# Substitutions in a nanobody against a lytic transglycosylase

The target, a lytic transglycosylase from Erythrobacteraceae (possibly one domain of it): MPITLSTALAALLLAPSAVPPEDAPAPITDLAQLPITEATAPRCAIAFAIVSQWQQEGDPRGQGWPDMQTGGAREFFVQAMAALMDAQRLDRSALLGVVARESERLQADGDDRIGAMMPACLSIKQAAGL

The starting binder, a nanobody: QVQLVESGGGLVQAGGSLRLSCTASGRTSGITNMAWFRQAPGKEREFLATVAWSSGATYYMDSVKGRFTISRDKGKNTVYLQMDSLKPEDTAVYYCTAIEGIFFGELYWGQGTQVTVSS

Modelled complex:
Amino acid sequence: MPITLSTALAALLLAPSAVPPEDAPAPITDLAQLPITEATAPRCAIAFAIVSQWQQEGDPRGQGWPDMQTGGAREFFVQAMAALMDAQRLDRSALLGVVARESERLQADGDDRIGAMMPACLSIKQAAGL
Amino acid sequence: QVQLVESGGGLVQAGGSLRLSCTASGRTSGITNMAWFRQAPGKEREFLATVAWSSGATYYMDSVKGRFTISRDKGKNTVYLQMDSLKPEDTAVYYCTAIEGIFFGELYWGQGTQVTVSS
């Protein structure tokens, strides 16, 4: 089943947030610890955030992509991060660490790794209705 | 390990139509998306449209939405770009790409096909 924001939202019932009470496994620190199917939406969201940053800064690497401030990319990011936090029981500090590590990894290749991801990620966002 | 061959370019009058094809060969089982880009002389490469290989989901840039249609034939390992209502500003070399995986995989490019739209 493909991961979509609509599917992730439908799985989120209005249940109260609770801290795990006992011997829960340590939270993940790296998206590489997840199966690809669970890591795809968060990675796409992080790619959109990086492109958004480039566009805000006037970096040429942000040119030629849709405006990340519109067109549903921001909503996709928020929904993907909320779903990841819920599924992996991350607090905000742990989430920030995961995002920072993945952002660093995606930008470490030098050449256009983000640009190579963008067509697939855009099709995933569109399929989610965003 | 994926080779892409584009075809279907040429000279066309404004208002006309062309259909581009791109056939993938080699180790194609890892392709997740195929896409079209173009590059006009003196300009940067521009993403146009993509199709997800398994689901058929598409995305179009606003500059071509409504005029261009991307489609695929999985049996022939071929992606198409139907270009209608062509304008002189669509003149460019058109490149097919294949995206292996979503993250750390390869991005493959064709050699490009010239499209020239005369006024």

The site is mostly helical, taking in target Ile36, Thr40, Arg43, Cys44 and much of the stretch from Arg113 to Ala127, along with a loop bearing Trp65 and Pro66. At the start, binder framework residues Phe37, Phe47 and Met61 cover that loop, CDR1 and CDR2 meet the helix around target Pro119, and CDR3 reaches target Thr40 and Met117.

Nothing here is measured: both structures and binding outcomes are computed predictions. Numbering is sequential along each chain, not an antibody scheme. Every substitution is in the binder, and each mutant is compared with its parent, the best design so far.

## 1. Thr50→Glu

Q: If the binder carried Thr50→Glu, would it bind more strongly?

A: No, predicted binding is far weaker. Thr50, in CDR2, rests against target Pro119, and with glutamate the binder cannot be placed reliably. Burying a charge against the nonpolar proline ring is probably costly, and the extra length may not fit.

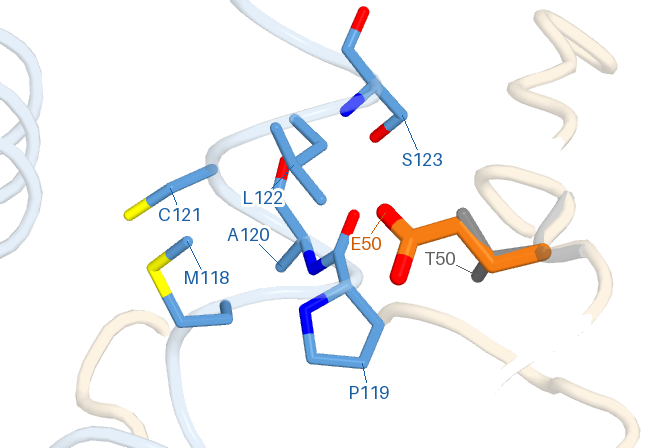
Thr50→Glu overlaid on the parent's pose near target Pro119, with the old side chain gray, the new one orange and target residues blue. Throughout, dashed lines are the polar contacts of just the one model drawn; the text counts only contacts that most of the models share.

## 2. Thr50→Arg

Q: Would Thr50→Arg hurt the binder's grip?

A: Yes, the modelled grip weakens greatly. Again no dependable pose replaces the one with threonine on target Pro119. Since both charges fail, the likely trouble is size or burial of any charge, whatever its sign.

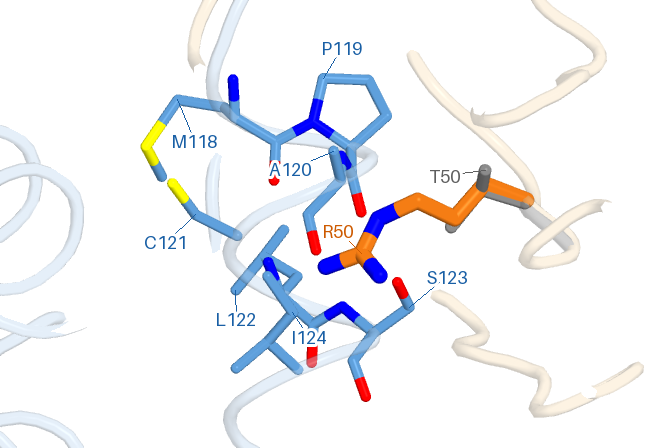
Thr50→Arg overlaid on the parent's pose near target Pro119 and Leu122.

## 3. Phe103→Val

Q: What happens to binding with Phe103→Val?

A: It is predicted to rise, and this mutant becomes the parent. In CDR3, Phe103 lies against target Thr40, Arg43 and Met117, whereas valine only grazes Met117. Elsewhere, binder Tyr59 gains contact with target Gln126. The reduced local contact does not explain the gain, though a smaller hydrophobic side chain may let the binder settle better.

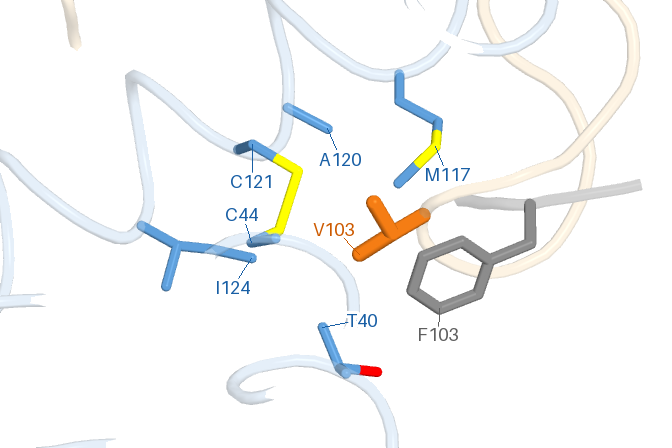
Phe103→Val near target Thr40, Cys44 and Met117, with the old binder overlaid on the new pose.

## 4. Asn33→Asp, Ala57→Ser, Val103→Phe

Q: Should I expect Asn33→Asp, Ala57→Ser and Val103→Phe to boost binding?

A: No, expect a steep decline, with no trustworthy pose. In the parent, Asn33 of CDR1 sits against target Ala120 and hydrogen-bonds to Ser123, while Ala57 of CDR2 brushes target Ser123 and Ala127. Restoring Phe103 undoes the previous gain, but the blame cannot be divided among the three.

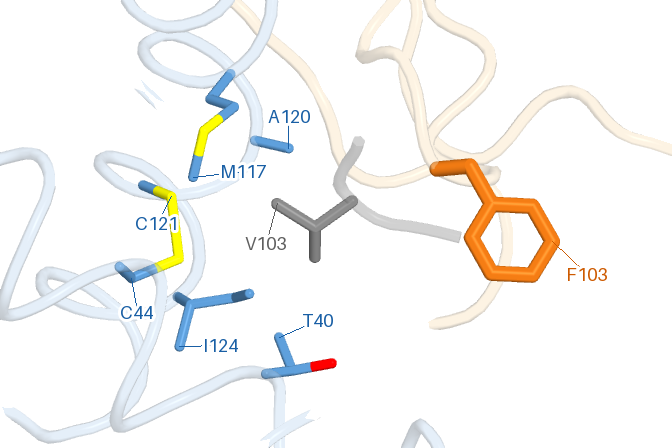
Val103→Phe overlaid on the parent's pose near target Thr40, Cys44 and Met117.

## 5. Ile102→Glu

Q: What is the call on Ile102→Glu: keep, cut or indifferent?

A: Cut; computed binding is much worse. Ile102, in CDR3, only skims target Thr40. Glutamate settles against target Ile36, and binder Phe37 picks up target Pro119. These added contacts may be outweighed by the cost of stripping water from a carboxylate beside a hydrophobic side chain.

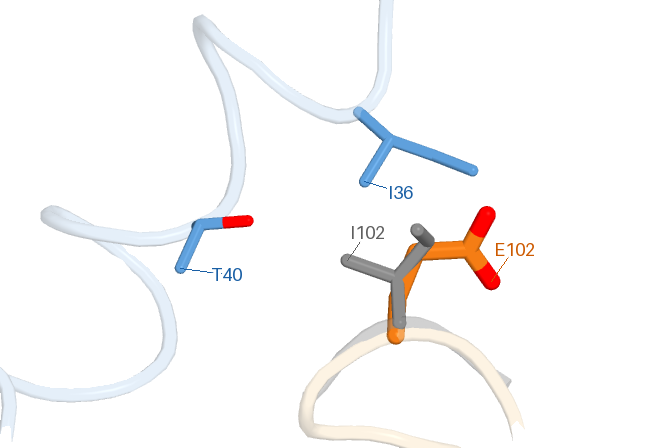
Ile102→Glu beside target Ile36 and Thr40.

## 6. Thr50→Tyr, Thr58→Val

Q: If the binder carried Thr50→Tyr and Thr58→Val, would binding strengthen?

A: No, it is predicted to weaken sharply, and the pose becomes uncertain. In the parent's CDR2, Thr58 hardly reaches target Gln126, while Thr50 sits on target Pro119. Mutants 1 and 2 make the bulky tyrosine the likelier culprit, although it is not tested alone.

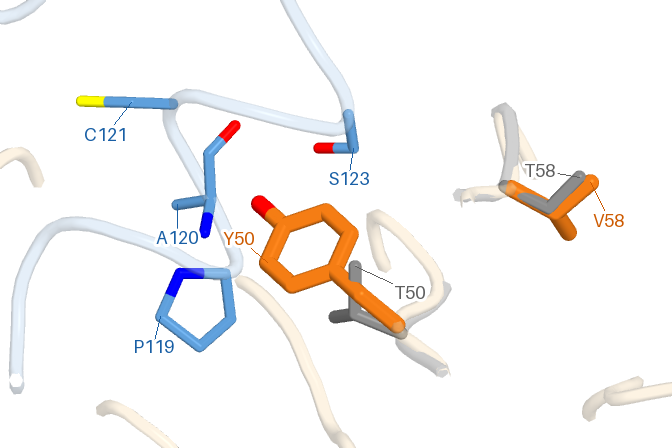
Thr50→Tyr and Thr58→Val overlaid on the parent's pose near target Pro119 and Ser123.

## 7. Ile99→Leu, Leu107→Asp

Q: Would Ile99→Leu with Leu107→Asp hurt the grip?

A: No, the predicted grip improves, and both CDR3 substitutions carry forward. Position 99 still touches target Ala116 and Ala120 lightly, trading Pro119 for Met117. Asp107 rests against target Ala116, which leucine only grazes. Binder Phe37 also gains target Pro119, and binder Ile102 closes onto target Thr40. The loop may seat more snugly, but neither substitution can take sole credit.

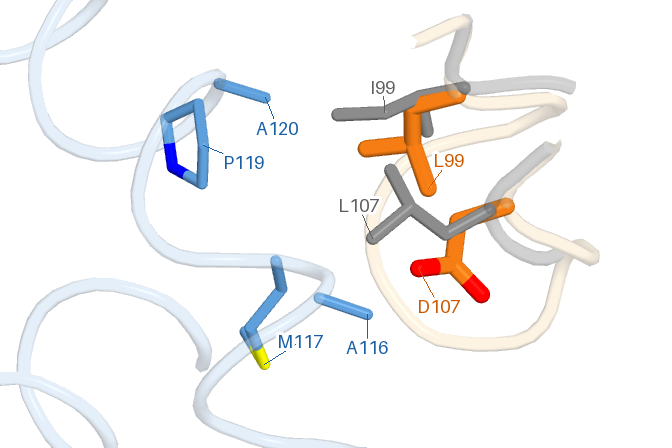
Ile99→Leu and Leu107→Asp beside target Ala116, Met117, Pro119 and Ala120.

## 8. Thr58→Asn, Ile102→Trp, Phe104→Trp

Q: What happens to binding with Thr58→Asn, Ile102→Trp and Phe104→Trp?

A: Modelled binding drops a long way, and the binder adopts a different pose. Position 102 leaves target Thr40 and Ala120 for a patch including Phe48 and Phe77, with a hydrogen bond to Ser52. Position 104 moves from target Arg43 and Arg105 to the area around Val78 and Met81, and binder Asn58 brushes target Gln79. Two tryptophans may be too large for the original arrangement.

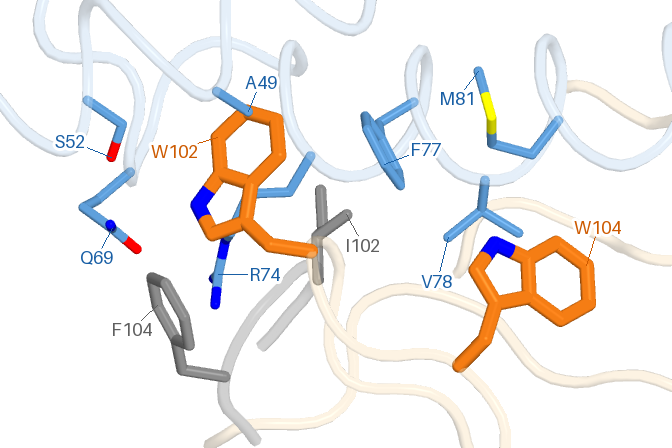
Ile102→Trp and Phe104→Trp near target Ser52, Phe77 and Met81, with the old binder overlaid on the new pose.

## 9. Thr58→Arg, Asp107→Tyr

Q: Should I expect a boost from Thr58→Arg and Asp107→Tyr?

A: No, expect a decline. Position 58 still skims target Gln126, and position 107 still lies on target Ala116. Binder Val103 gains target Cys44, but binder Tyr59 loses target Gln126. This exchange does not clearly explain the result.

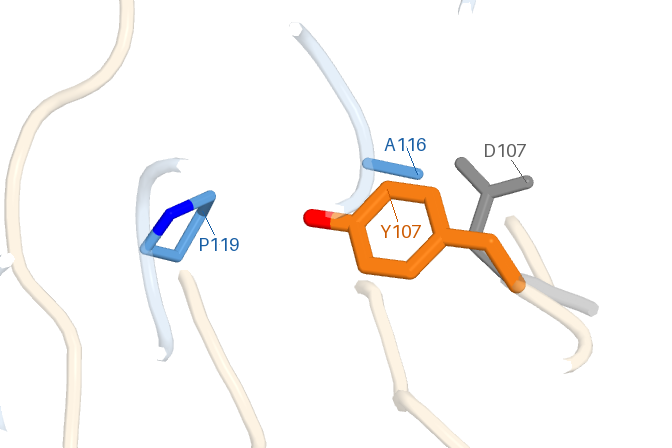
Asp107→Tyr beside target Ala116 and Pro119.

## 10. Asp107→Trp

Q: Keep, cut or indifferent on Asp107→Trp?

A: Cut; predicted binding is far worse. Tryptophan holds target Ala116 and extends to Pro119, but binder Phe37 loses target Trp65 and Pro119, and binder Phe47 loses target Leu122. The large ring seems to make its own contact by levering the framework away.

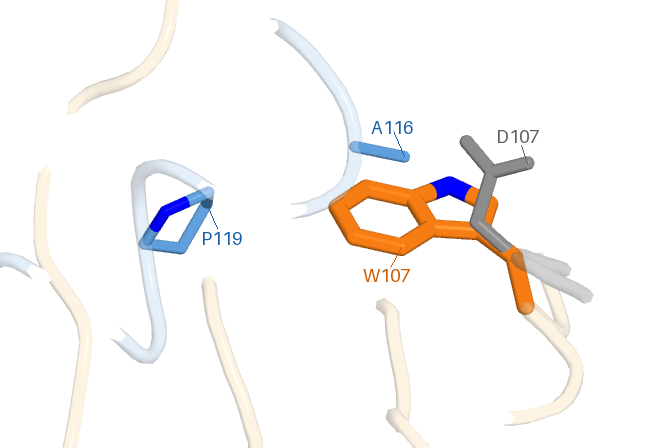
Asp107→Trp beside target Ala116 and Pro119.

## 11. Asn33→Leu, Thr50→Tyr, Tyr59→Met

Q: With Asn33→Leu, Thr50→Tyr and Tyr59→Met, would binding get stronger?

A: No, computed binding is much weaker, with no reliable placement. Leucine cannot form Asn33's hydrogen bond to target Ser123, and methionine removes the CDR2 ring lying across target Pro66, Leu122 and Gln126. Tyrosine at 50 may again crowd target Pro119. Any of these could contribute.

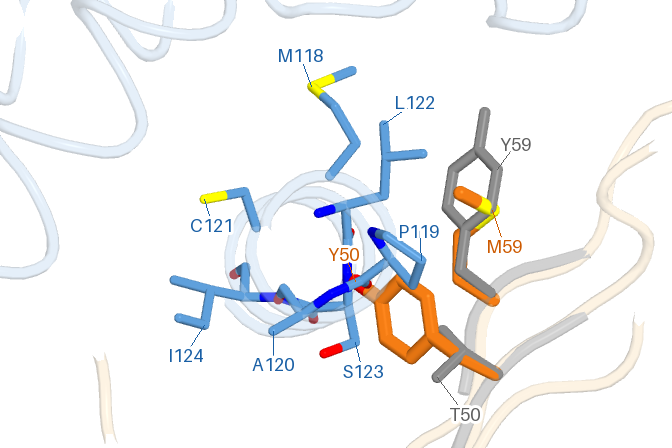
Tyr59→Met and Thr50→Tyr overlaid on the parent's pose near target Pro119, Leu122 and Ser123.

## 12. Tyr59→Trp, Gly105→Ile, Asp107→Glu

Q: Would Tyr59→Trp, Gly105→Ile and Asp107→Glu loosen the grip?

A: Yes, a severe loss is predicted, and the pose is unresolved. Each substitution enlarges a residue already in contact: Tyr59 by target Leu122, Asp107 on target Ala116, and Gly105 of CDR3, whose backbone hydrogen-bonds to target Arg113. Crowding is plausible, but this mutant cannot show where.

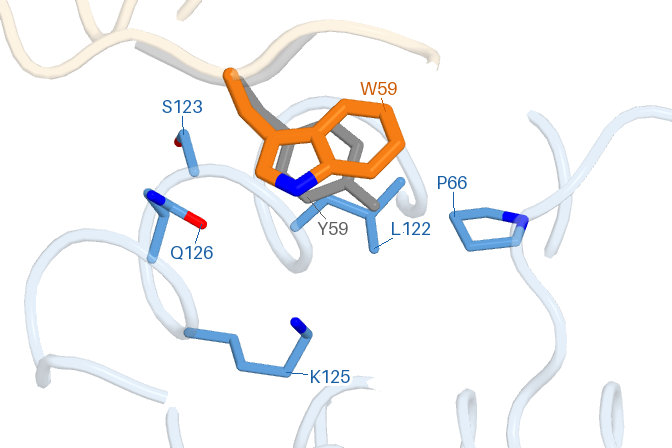
Tyr59→Trp overlaid on the parent's pose near target Pro66, Leu122 and Gln126.

## 13. Gly105→Ile

Q: What happens to binding with Gly105→Ile alone?

A: It is predicted to fall. The backbone hydrogen bond to target Arg113 disappears, and isoleucine finds no lasting contact in return. Glycine probably permits a loop shape that a branched residue resists. The loss is milder than in mutant 12, suggesting that the other substitutions there add harm.

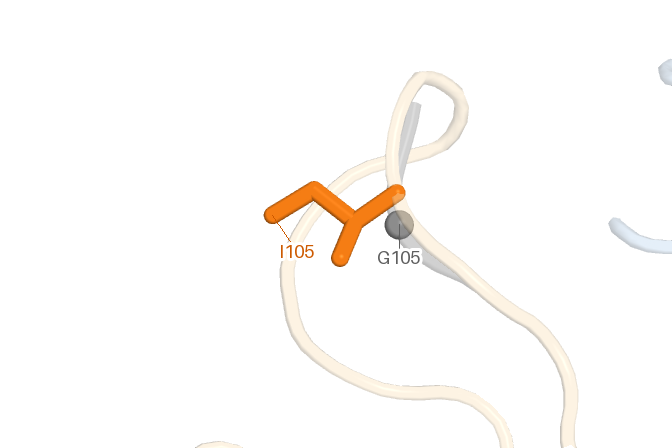
Gly105→Ile, with no target residue near enough to be drawn.

## 14. Asn33→Asp, Ala57→Ser

Q: Should I expect Asn33→Asp and Ala57→Ser to improve binding?

A: No, expect a large decline and no settled pose. This pair from mutant 4 is thus damaging even without Phe103. Aspartate would bring a charge to target Ala120 and Ser123, and serine a hydroxyl near target Ala127. The charge seems the likelier cause, but the two are not separated.

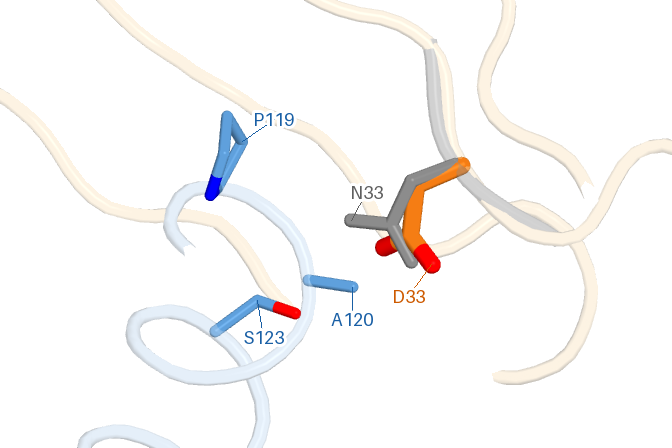
Asn33→Asp overlaid on the parent's pose near target Pro119, Ala120 and Ser123.

## 15. Asn33→Val, Tyr59→Phe

Q: What is the call on Asn33→Val with Tyr59→Phe: keep, cut or indifferent?

A: Cut; modelled binding worsens greatly. Valine loses both target Ala120 and the bond to Ser123. Phenylalanine retains target Leu122 and Gln126 but gives up Pro66, and binder Gly105 loses its bond to target Arg113. The missing amide, the missing hydroxyl or both may help align the binder.

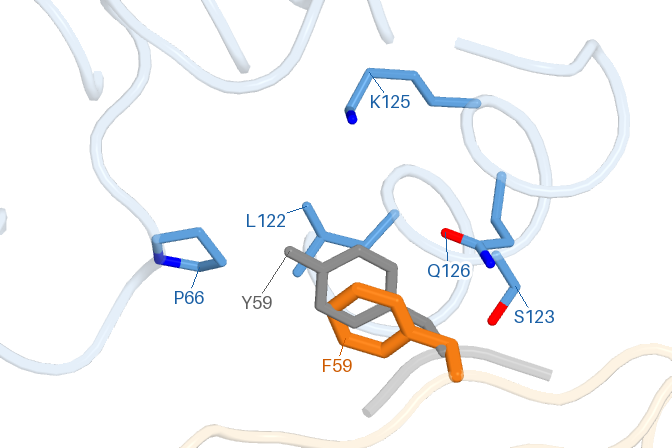
Tyr59→Phe beside target Pro66, Leu122 and Gln126.

## 16. Ile102→Ala, Phe104→Pro, Glu106→Arg

Q: If CDR3 carried Ile102→Ala, Phe104→Pro and Glu106→Arg, would binding strengthen?

A: Yes, predicted binding is stronger, and all three enter the parent. Position 102 shifts from target Thr40 and Ala120 to Ile36. Position 104 exchanges target Arg43 and Arg105 for Leu106, Arg113 and Met117. Binder position 106 has no stable contact before or after.

Binder Leu99 now presses on target Ala116, and binder Val103 on target Cys44. The hydrogen bonds from binder Asn33 and Gly105 are lost, so closer nonpolar packing, perhaps in a loop stiffened by proline, appears to outweigh them.

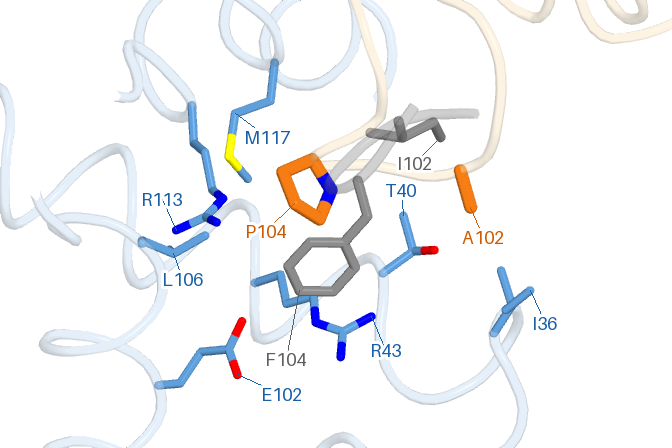
Phe104→Pro and Ile102→Ala near target Ile36, Leu106, Arg113 and Met117.

## 17. Ala35→Leu

Q: Would Ala35→Leu hurt the grip?

A: Yes, the computed grip is far weaker, and no convincing pose emerges. Ala35, in CDR1, already meets target Pro119 with only a methyl side chain, so leucine probably has no room.

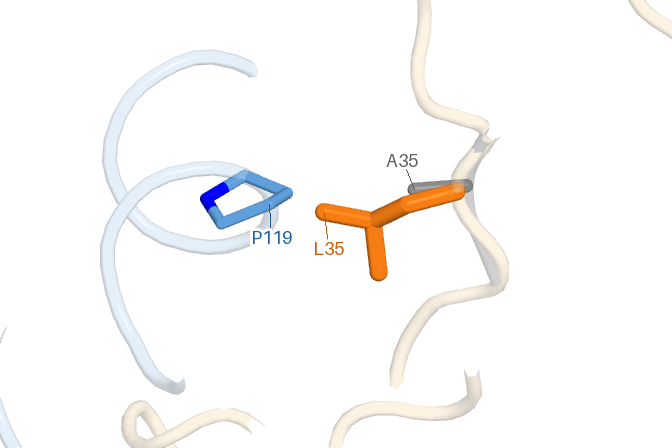
Ala35→Leu overlaid on the parent's pose beside target Pro119.

## 18. Ala102→Ile

Q: What happens to binding with Ala102→Ile?

A: It is predicted to fall sharply. Isoleucine leaves target Ile36 for Thr40, Met117 and Ala120. Binder Val103 loses target Thr40 and Cys44, and binder Pro104 loses target Met117, although binder Asn33 regains its bond to target Ser123. This reversal isolates alanine's value in the Pro104 loop, where isoleucine seems to displace its neighbours.

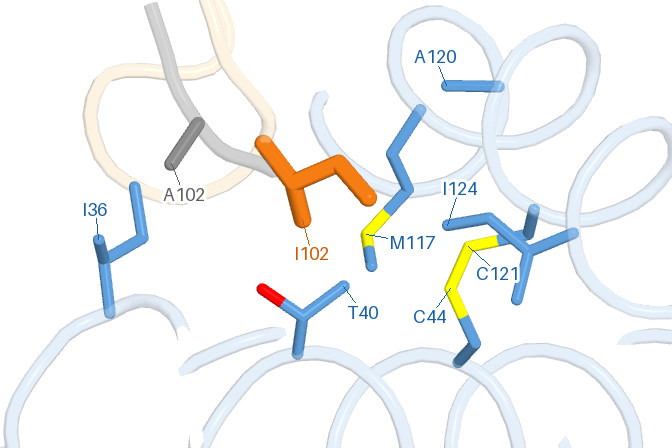
Ala102→Ile near target Ile36, Thr40, Cys44 and Met117.

## What this target wants

The best design overall is mutant 16: QVQLVESGGGLVQAGGSLRLSCTASGRTSGITNMAWFRQAPGKEREFLATVAWSSGATYYMDSVKGRFTISRDKGKNTVYLQMDSLKPEDTAVYYCTALEGAVPGRDYWGQGTQVTVSS

It carries Ile99→Leu, Ile102→Ala, Phe103→Val, Phe104→Pro, Glu106→Arg and Leu107→Asp. Its modelled interface is confident, and its predicted binding is far better than the starting design's.

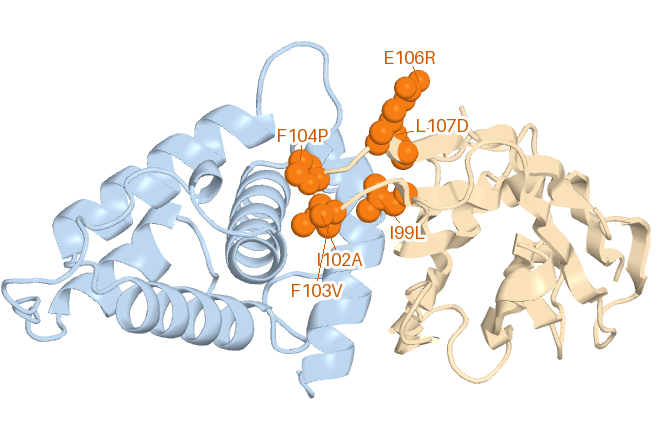
The final complex, with the target pale blue, the binder pale orange and side chains that differ from the start as orange spheres.

The predictions favor small binder residues, Ala35 and Thr50, against target Pro119. Around them, binder Phe37, Phe47, Tyr59 and Met61 form a largely aromatic surface over target Trp65, Pro66 and Leu122. Neutral Asn33 is favored beside target Ala120, though it and Tyr59 are only ever replaced alongside other residues.

In CDR3, they favor compact, nonpolar Ala102, Val103 and Pro104 across target Ile36, Thr40, Cys44, Leu106 and Met117. Glycine is preferred at binder position 105, and the Leu99 and Asp107 pair beside target Ala116. Any contribution from binder Arg106 is unresolved.

They disfavor bulk at binder positions 35 and 50, long charged residues at 50, glutamate at 102, and large aromatic rings at 103, 107 and probably 102. A side chain that gains contacts while costing its neighbours theirs tends to lower predicted binding.